Designing a nanobody against the molybdopterin synthase sulfur carrier subunit

The nanobody covered a patch of the bacterial molybdopterin synthase sulfur carrier subunit made up of a helix and the loops around it, where exposed leucines lay among acidic and basic side chains. All structures and effects here were computed rather than measured, by predicting each complex and comparing the interfaces.

Target sequence: MKVRVRMFASLRERTGTSSTDAELPQEATVADLLLELQKRFPALEGCGRVAYAVNSEYAKLEHPLADGDEVALIPPVSGGMDAGNRNP

Starting nanobody: EVQLVESGGGLVQPGRSLTLSCAASGFTVRTNLMGWYRQAPGKQRELVAAIARVVTKYADSVKGRFTISRDNAKNSIYLQMNSLRPEDTALYYCARLQLIGGTIVHVWGQGTQVTVSS

Co-folded model of the target and the binder:
């Protein structure tokens, strides 16, 4: 399956991208996505706590993913998210 | 109530193998992100291997030598360590990562010592 990953704030800075696609085995969860992303972006391992949203709703690591899902990675520490002032 | 108990460490010669075990209680390993970390004296704790529902990940220094696995019936994870080297000497920890409302919670075991020496 394929999911679209959106990276915000410090995660965008650490990885050098605001968006990427990830291919996952069937039955993959948010946790599986995290592991695949850390293989591609080692800088994610040093970020500490990260929140996850699947299709704009906060999710747990065990949340199952489906083809076409959009997953946002959000650093929770700053008290606010950089919503990307590309489109206000 | 959540506990992780590591076992299987010891003193071995280079080139030998060990299997580490981690028994979990208070939660189900099947649905959690689990990992093995290690810490050598004077160094920071580092990820060795991780397992989620279907994906595994390994540190570059152990790829091809170590294998993480899970036994859901025993609620346990394992680390098979082959071709051990002196630089693998460390205290090995089992850990759980858990997302709760956008927060990751790390749970650590007490650790099991692995010493690789001639």
């Amino acid at each position: 399956m394929k999911v679209r990953v959106r990276m915000f704030a410090s995660l965008r800075e650490r990885t050098g991208t605001s968006s990427t696609d990830a291919e996952l085995p069937q039955e993959a969860t948010v946790a599986d996505l995290l592991l695949e992303l850390q293989k591609r972006f080692p800088a994610l391992e040093g970020c500490g706590r990260v929140a996850y949203a699947v299709n704009s709703e906060y999710a747990k690591l065990e949340h199952p993913l489906a083809d076409g899902d959009e997953v946002a990675l959000i650093p929770p520490v700053s008290g606010g998210m950089d919503a990307g002032n590309r489109n206000p | 109530e959540v506990q992780l108990v590591e076992s299987g460490g010891g003193l071995v010669q280079p080139g030998r193998s060990l299997t580490l075990s981690c028994a979990a209680s208070g939660f189900t390993v099947r649905t959690n992100l689990m990992g093995w970390y290690r810490q050598a004296p004077g160094k920071q704790r580092e990820l060795v291997a991780a397992i989620a529902r279907v994906v595994t990940k390994y540190a570059d220094s152990v790829k091809g030598r170590f294998t993480i696995s899970r036994d859901n019936a025993k609620n346990s994870i394992y680390l098979q360590m082959n071709s051990l080297r002196p630089e693998d000497t460390a205290l090995y920890y089992c850990a759980r990562l858990q997302l709760i409302g956008g927060t990751i919670v790390h749970v650590w075991g007490q650790g099991t010592q692995v010493t690789v020496s001639s």

Numbering ran sequentially along each chain, with no antibody scheme. At the start, the binder's CDR2 loop lay along target D32, L35 and K39, while L33 of CDR1 met target L35 and L61. Each candidate was made from, and compared with, the best design so far, called the parent sequence.

1. Replacing I with F at position 104, in CDR3, left predicted binding about the same. The isoleucine had rested against target R49, whereas the phenylalanine found no stable partner. That contact therefore seemed to matter little, and the parent sequence was kept.

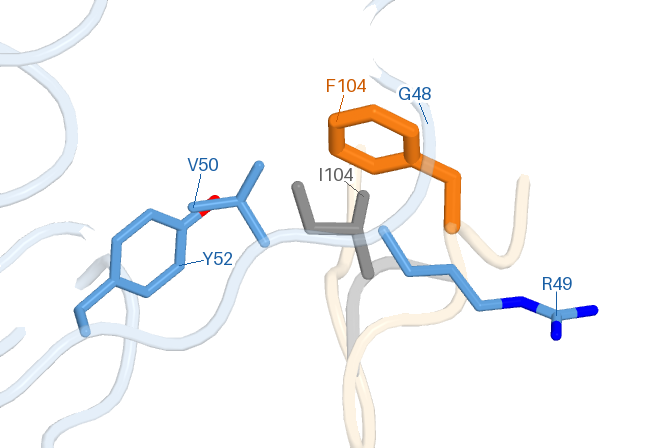
I to F at position 104, with the old side chain gray, the new one orange, and target G48, R49, V50 and Y52 blue. Only one of the repeated predictions is pictured each time, with dashes for its possible hydrogen bonds; the description keeps to bonds found in a majority of the models.

2. Together, T to N at position 31 in CDR1 and V to R at position 55 in CDR2 were predicted to improve binding. Position 31 only grazed target E62 either way. The arginine gave up valine's packing against target P25, L35 and E36, but kept the backbone hydrogen bond to D32 and added a hydrogen bond to the backbone of E23. Nearby, binder K57 gained one to target Q38. Neither replacement could be credited alone, and both entered the parent sequence.

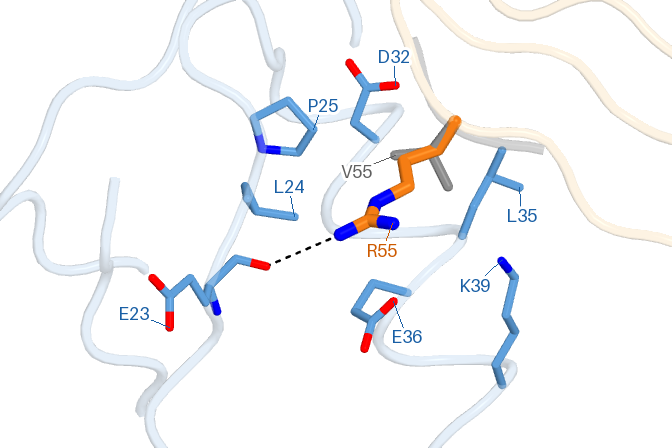
V to R at position 55, near target E23, P25, D32, L35 and E36.

3. With K to M at position 57, in CDR2, the candidate ranked far worse. The lysine had lain along target L35 and K39, with a hydrogen bond to Q38 and a salt bridge to E45. Methionine made only packing contacts, with L35 and E36, and the nanobody shifted. A long chain without the charged tip was apparently not enough, so lysine stayed.

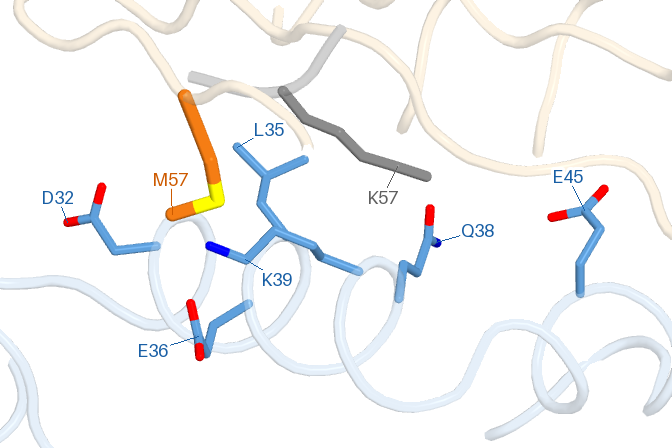
K to M at position 57, near target L35, E36, Q38, K39 and E45.

4. The calculation favored G to D at position 102, in CDR3. Glycine had already made a backbone-to-backbone hydrogen bond with target V50. Aspartate preserved it, settled against R49, V50 and A51, and formed a salt bridge with R49. Adding a complementary charge without disturbing the backbone pairing probably explained the gain, and this candidate became the parent sequence.

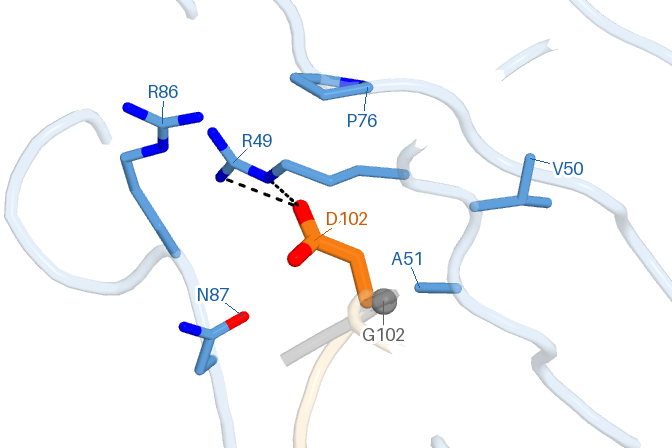
G to D at position 102, near target R49, V50 and A51.

5. Predicted binding was much weaker after K to P at position 57 and D to N at position 102. The nanobody could not be placed reliably, so no new contacts could be read. Both replacements removed charges that had formed salt bridges, with target E45 and R49 respectively, and proline may also have strained the backbone. Neither was kept.

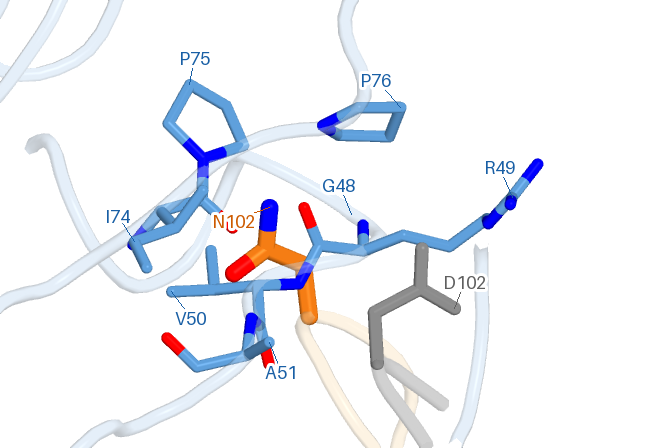
D to N at position 102, overlaid on the parent's pose near target R49, V50 and A51.

6. On its own, R to T at position 55 was strongly disfavored by the calculation. In this parent, the arginine reached the backbone of target E23 and formed a salt bridge with E36, despite the nearby positive charge of K39. Threonine hydrogen-bonded to D32 but made neither of those longer links. The nanobody moved, and binder L33, A50 and L99 lost their packing against target L61, L35 and Y52, respectively. Arginine seemed to steady this particular parent and was retained.

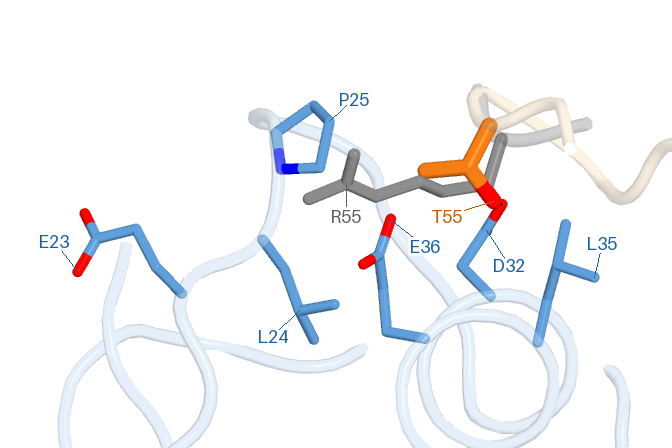
R to T at position 55, near target E23, D32, L35 and E36.

7. A candidate combining R to I at position 55 with D to G at position 102 ranked far worse and was dropped. Isoleucine lay against target P25, D32 and L35, without the polar links to E23 and E36. Glycine lost the R49 salt bridge and, as the binder moved, the backbone bond to V50. Either set of losses could have contributed.

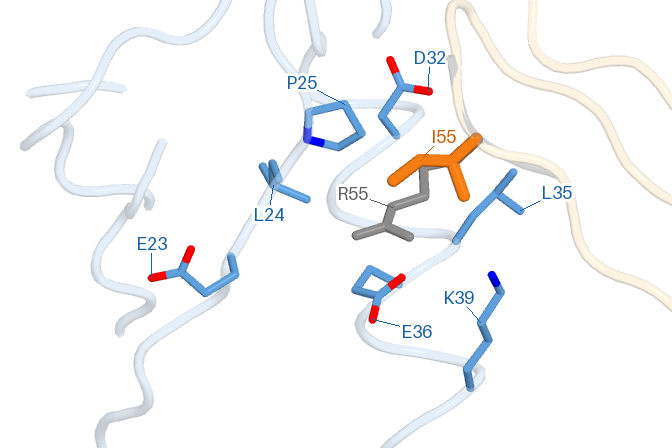
R to I at position 55, near target E23, P25, D32, L35 and E36.

8. R to S at position 55, paired with D to K at position 102, was predicted to impair binding severely. Serine contacted only target D32, and the lysine abandoned R49, V50 and A51, merely brushing E45. In the altered pose, binder K57 also lost its salt bridge. Repulsion between the new lysine and target R49 was a plausible contributor, though its effect was not isolated. The parent sequence stood.

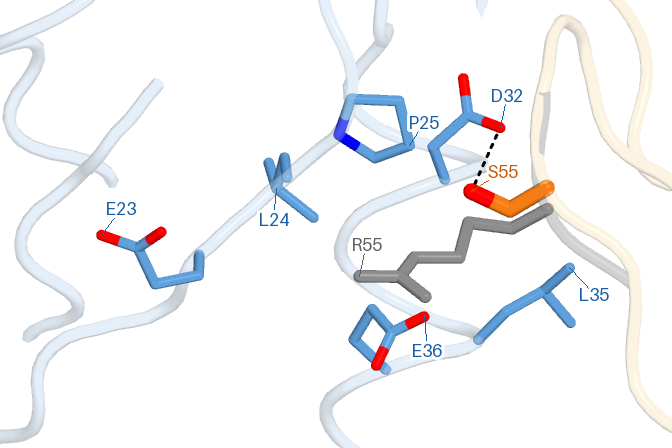
R to S at position 55, near target E23, P25, D32 and E36.

9. The calculation strongly disfavored R to I at position 53 together with K to R at position 57, both in CDR2. Binder R53 had touched target T29 and made a backbone hydrogen bond to D32, while binder K57 had paired with target E45. No dependable pose emerged to explain the result. Keeping a positive charge at position 57 was not sufficient in this pair, which was discarded.

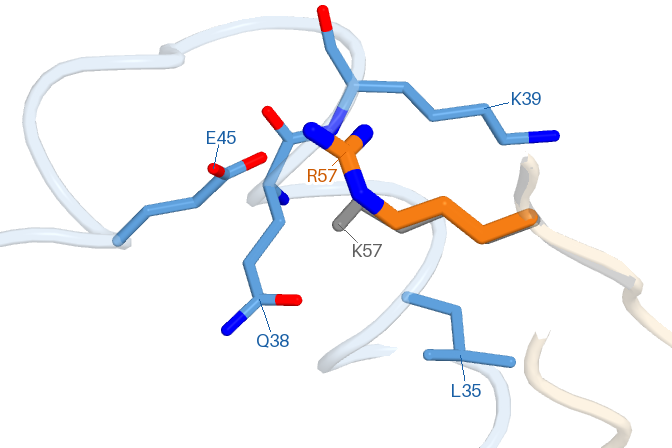
K to R at position 57, overlaid on the parent's pose near target L35, Q38, K39 and E45.

10. When R to T at position 55 came with L to M at position 97, in CDR3, predicted binding was stronger. Threonine hydrogen-bonded to target D32 through both backbone and side chain, and fitted against L35 and E36. This candidate differed from candidate 6 only at position 97, so methionine made the difference between them. The contacts did not show why, since it only skimmed target L61, as leucine had. An indirect effect on the seating of CDR3 was one possibility. Both replacements were carried forward.

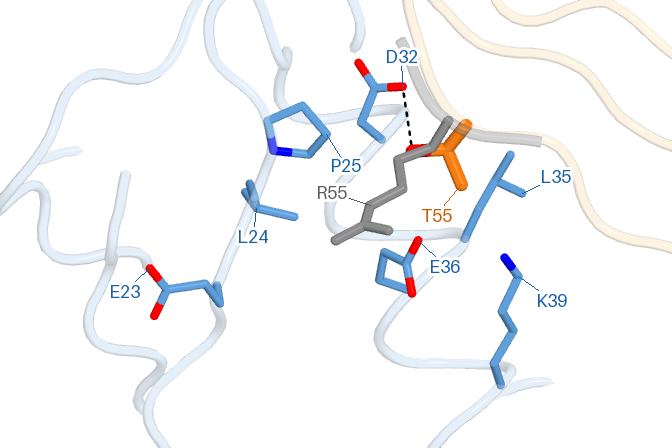
R to T at position 55, near target E23, D32, L35, E36 and K39.

11. G to K at position 101, in CDR3, made no appreciable difference to the ranking. Both residues had only glancing contact with target V50 and A51, suggesting room for a side chain but no partner for it. Glycine remained.

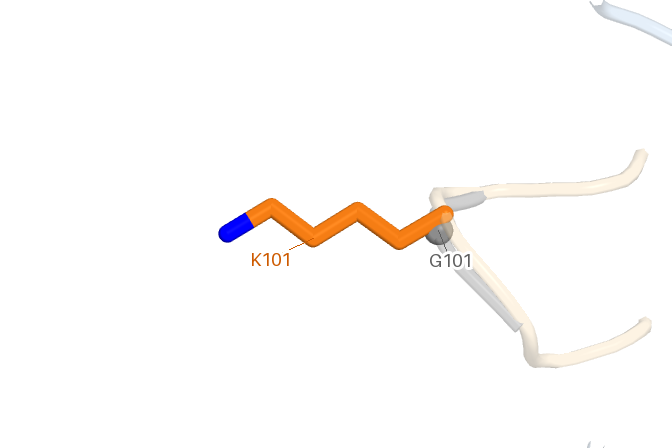
G to K at position 101, with no target residue close enough to be drawn.

12. Predicted binding was essentially unchanged by T to E at position 103, in CDR3. Threonine had been at the edge of target R49, and glutamate formed no lasting contact. Simply placing an acid near that arginine did not produce a salt bridge, and the replacement was not adopted.

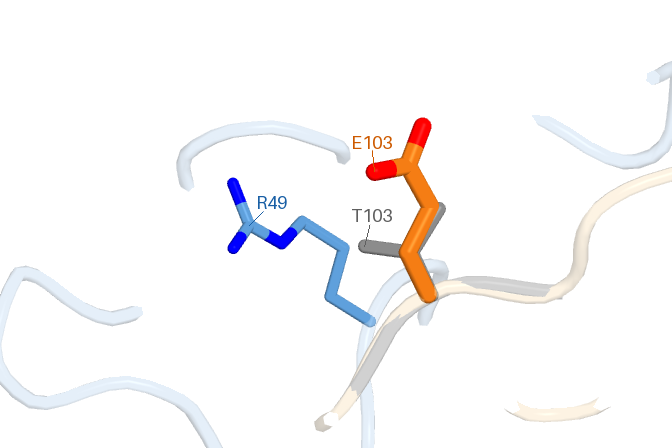
T to E at position 103, with target R49.

13. The candidate with T to V at position 55 ranked about level with the parent sequence. Valine, similar in shape but lacking the hydroxyl, lost the side-chain hydrogen bond to target D32, kept the backbone one and added packing against P25. The hydroxyl thus appeared dispensable in this background, though threonine stayed in place.

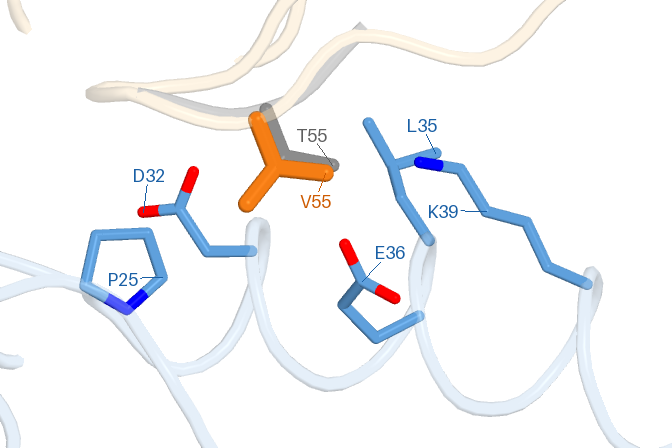
T to V at position 55, near target P25, D32, L35 and E36.

14. N to A at position 31 and L to F at position 99, in CDR3, were jointly predicted to impair binding greatly. Position 31 stayed in marginal contact with target E62. Phenylalanine kept leucine's partners, target Y52 and L61, and added K60, but binder D102 lost its packing against target V50. The larger ring may have nudged the loop, although a cost from the alanine could not be excluded. Both were set aside.

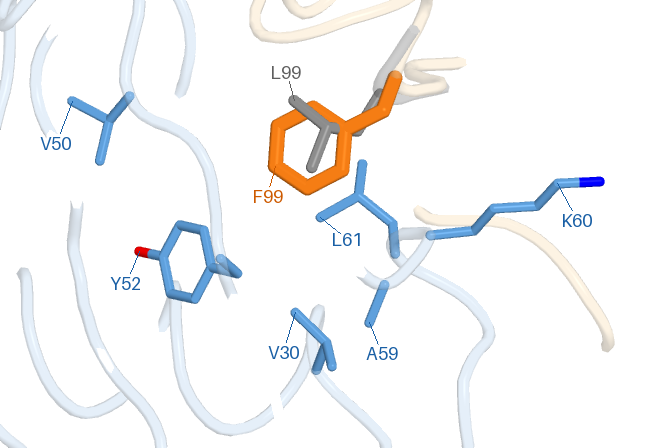
L to F at position 99, near target V50, Y52, K60 and L61.

15. After H to L at position 106, in CDR3, predicted binding was far weaker. Histidine had only brushed target N87 and P88, and leucine held no regular contact. Yet the nanobody repositioned: binder L99 left target L61, and binder D102 lost its salt bridge to target R49. New packing elsewhere in CDR3 did not compensate. Histidine may have supported the loop's shape, and it was kept.

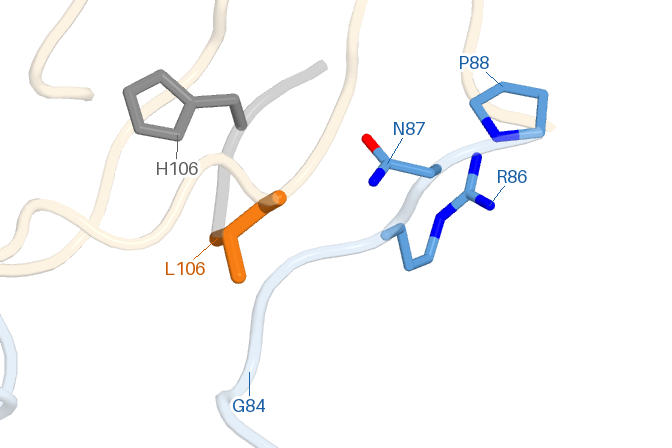
H to L at position 106, near target R86, N87 and P88.

16. Combining V to R at position 54 with T to K at position 55, both in CDR2, gave a candidate that ranked far worse. The valine had nestled against target P25, A28 and D32, and both original residues had hydrogen-bonded to D32. The new complex was too uncertain to interpret, but two long, positive side chains may have crowded this close-fitting stretch despite the target's nearby acids. The parent sequence was unchanged.

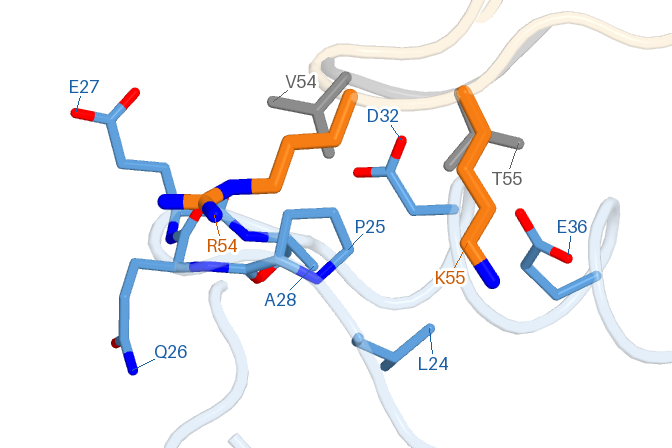
V to R at position 54 and T to K at position 55, overlaid on the parent's pose near target P25, A28, D32 and E36.

17. L to Y at position 99 was heavily disfavored by the calculation. Tyrosine kept contact with target L61 but lost Y52, while binder D102 lost its backbone bond to target V50 and its packing against V50 and A51. Both candidates with an aromatic residue here thus disturbed D102, suggesting that a ring fitted poorly. Leucine was retained.

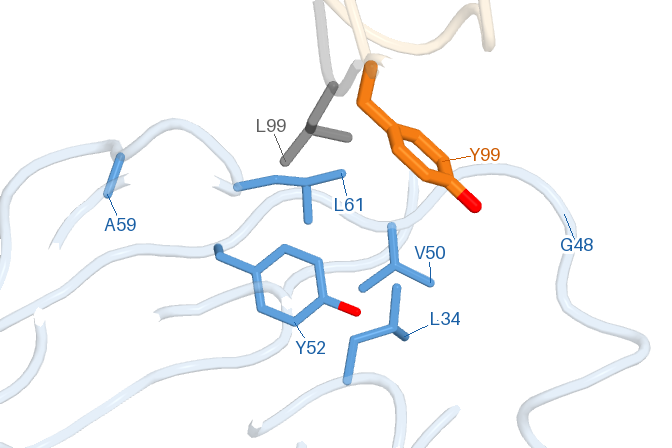
L to Y at position 99, near target V50, Y52 and L61.

The best design overall was candidate 10, which ranked far better than the start and had a confidently predicted interface. It carried T to N at position 31, V to T at position 55, L to M at position 97 and G to D at position 102.

Final nanobody: EVQLVESGGGLVQPGRSLTLSCAASGFTVRNNLMGWYRQAPGKQRELVAAIARVTTKYADSVKGRFTISRDNAKNSIYLQMNSLRPEDTALYYCARMQLIGDTIVHVWGQGTQVTVSS

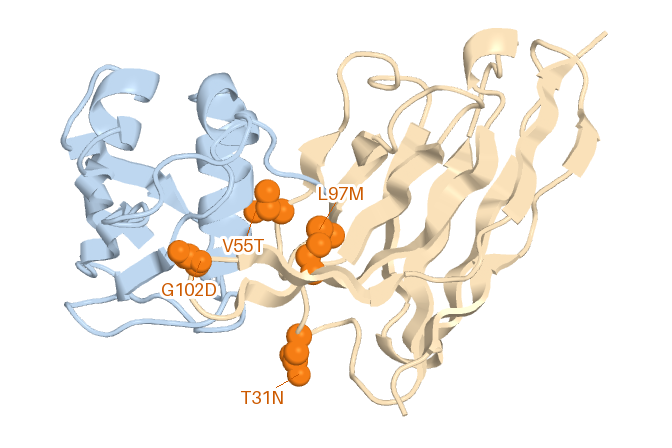
The final complex, with the target pale blue, the binder pale orange and the side chains that differ from the start as orange spheres.

Against this target, the predictions favored close packing on the helix, flanked by salt bridges. Binder L33, A50 and A52 supplied nonpolar side chains around target A31, L35 and L61. The backbone of binder positions 53 to 55 hydrogen-bonded to target D32, and that of T56 to target K39. Valine fitted position 54, while the preference at 55 depended on context: arginine ranked far above threonine alongside L97, whereas threonine and valine served equally alongside M97. The favored charges were a lysine at 57 for target E45 and an aspartate at 102 for target R49, with the latter's backbone paired to target V50. Leucine at 99 suited target Y52 and L61.

The predictions argued against removing the charge at 57, placing an aromatic ring at 99 or exchanging H106 for leucine. On the less direct evidence of paired replacements, they also disfavored losing the acid at 102 and putting long basic residues at both 54 and 55. The replacements tried at 101, 103 and 104 offered no gain, while M97 and H106 were worth preserving even though they scarcely reached the target.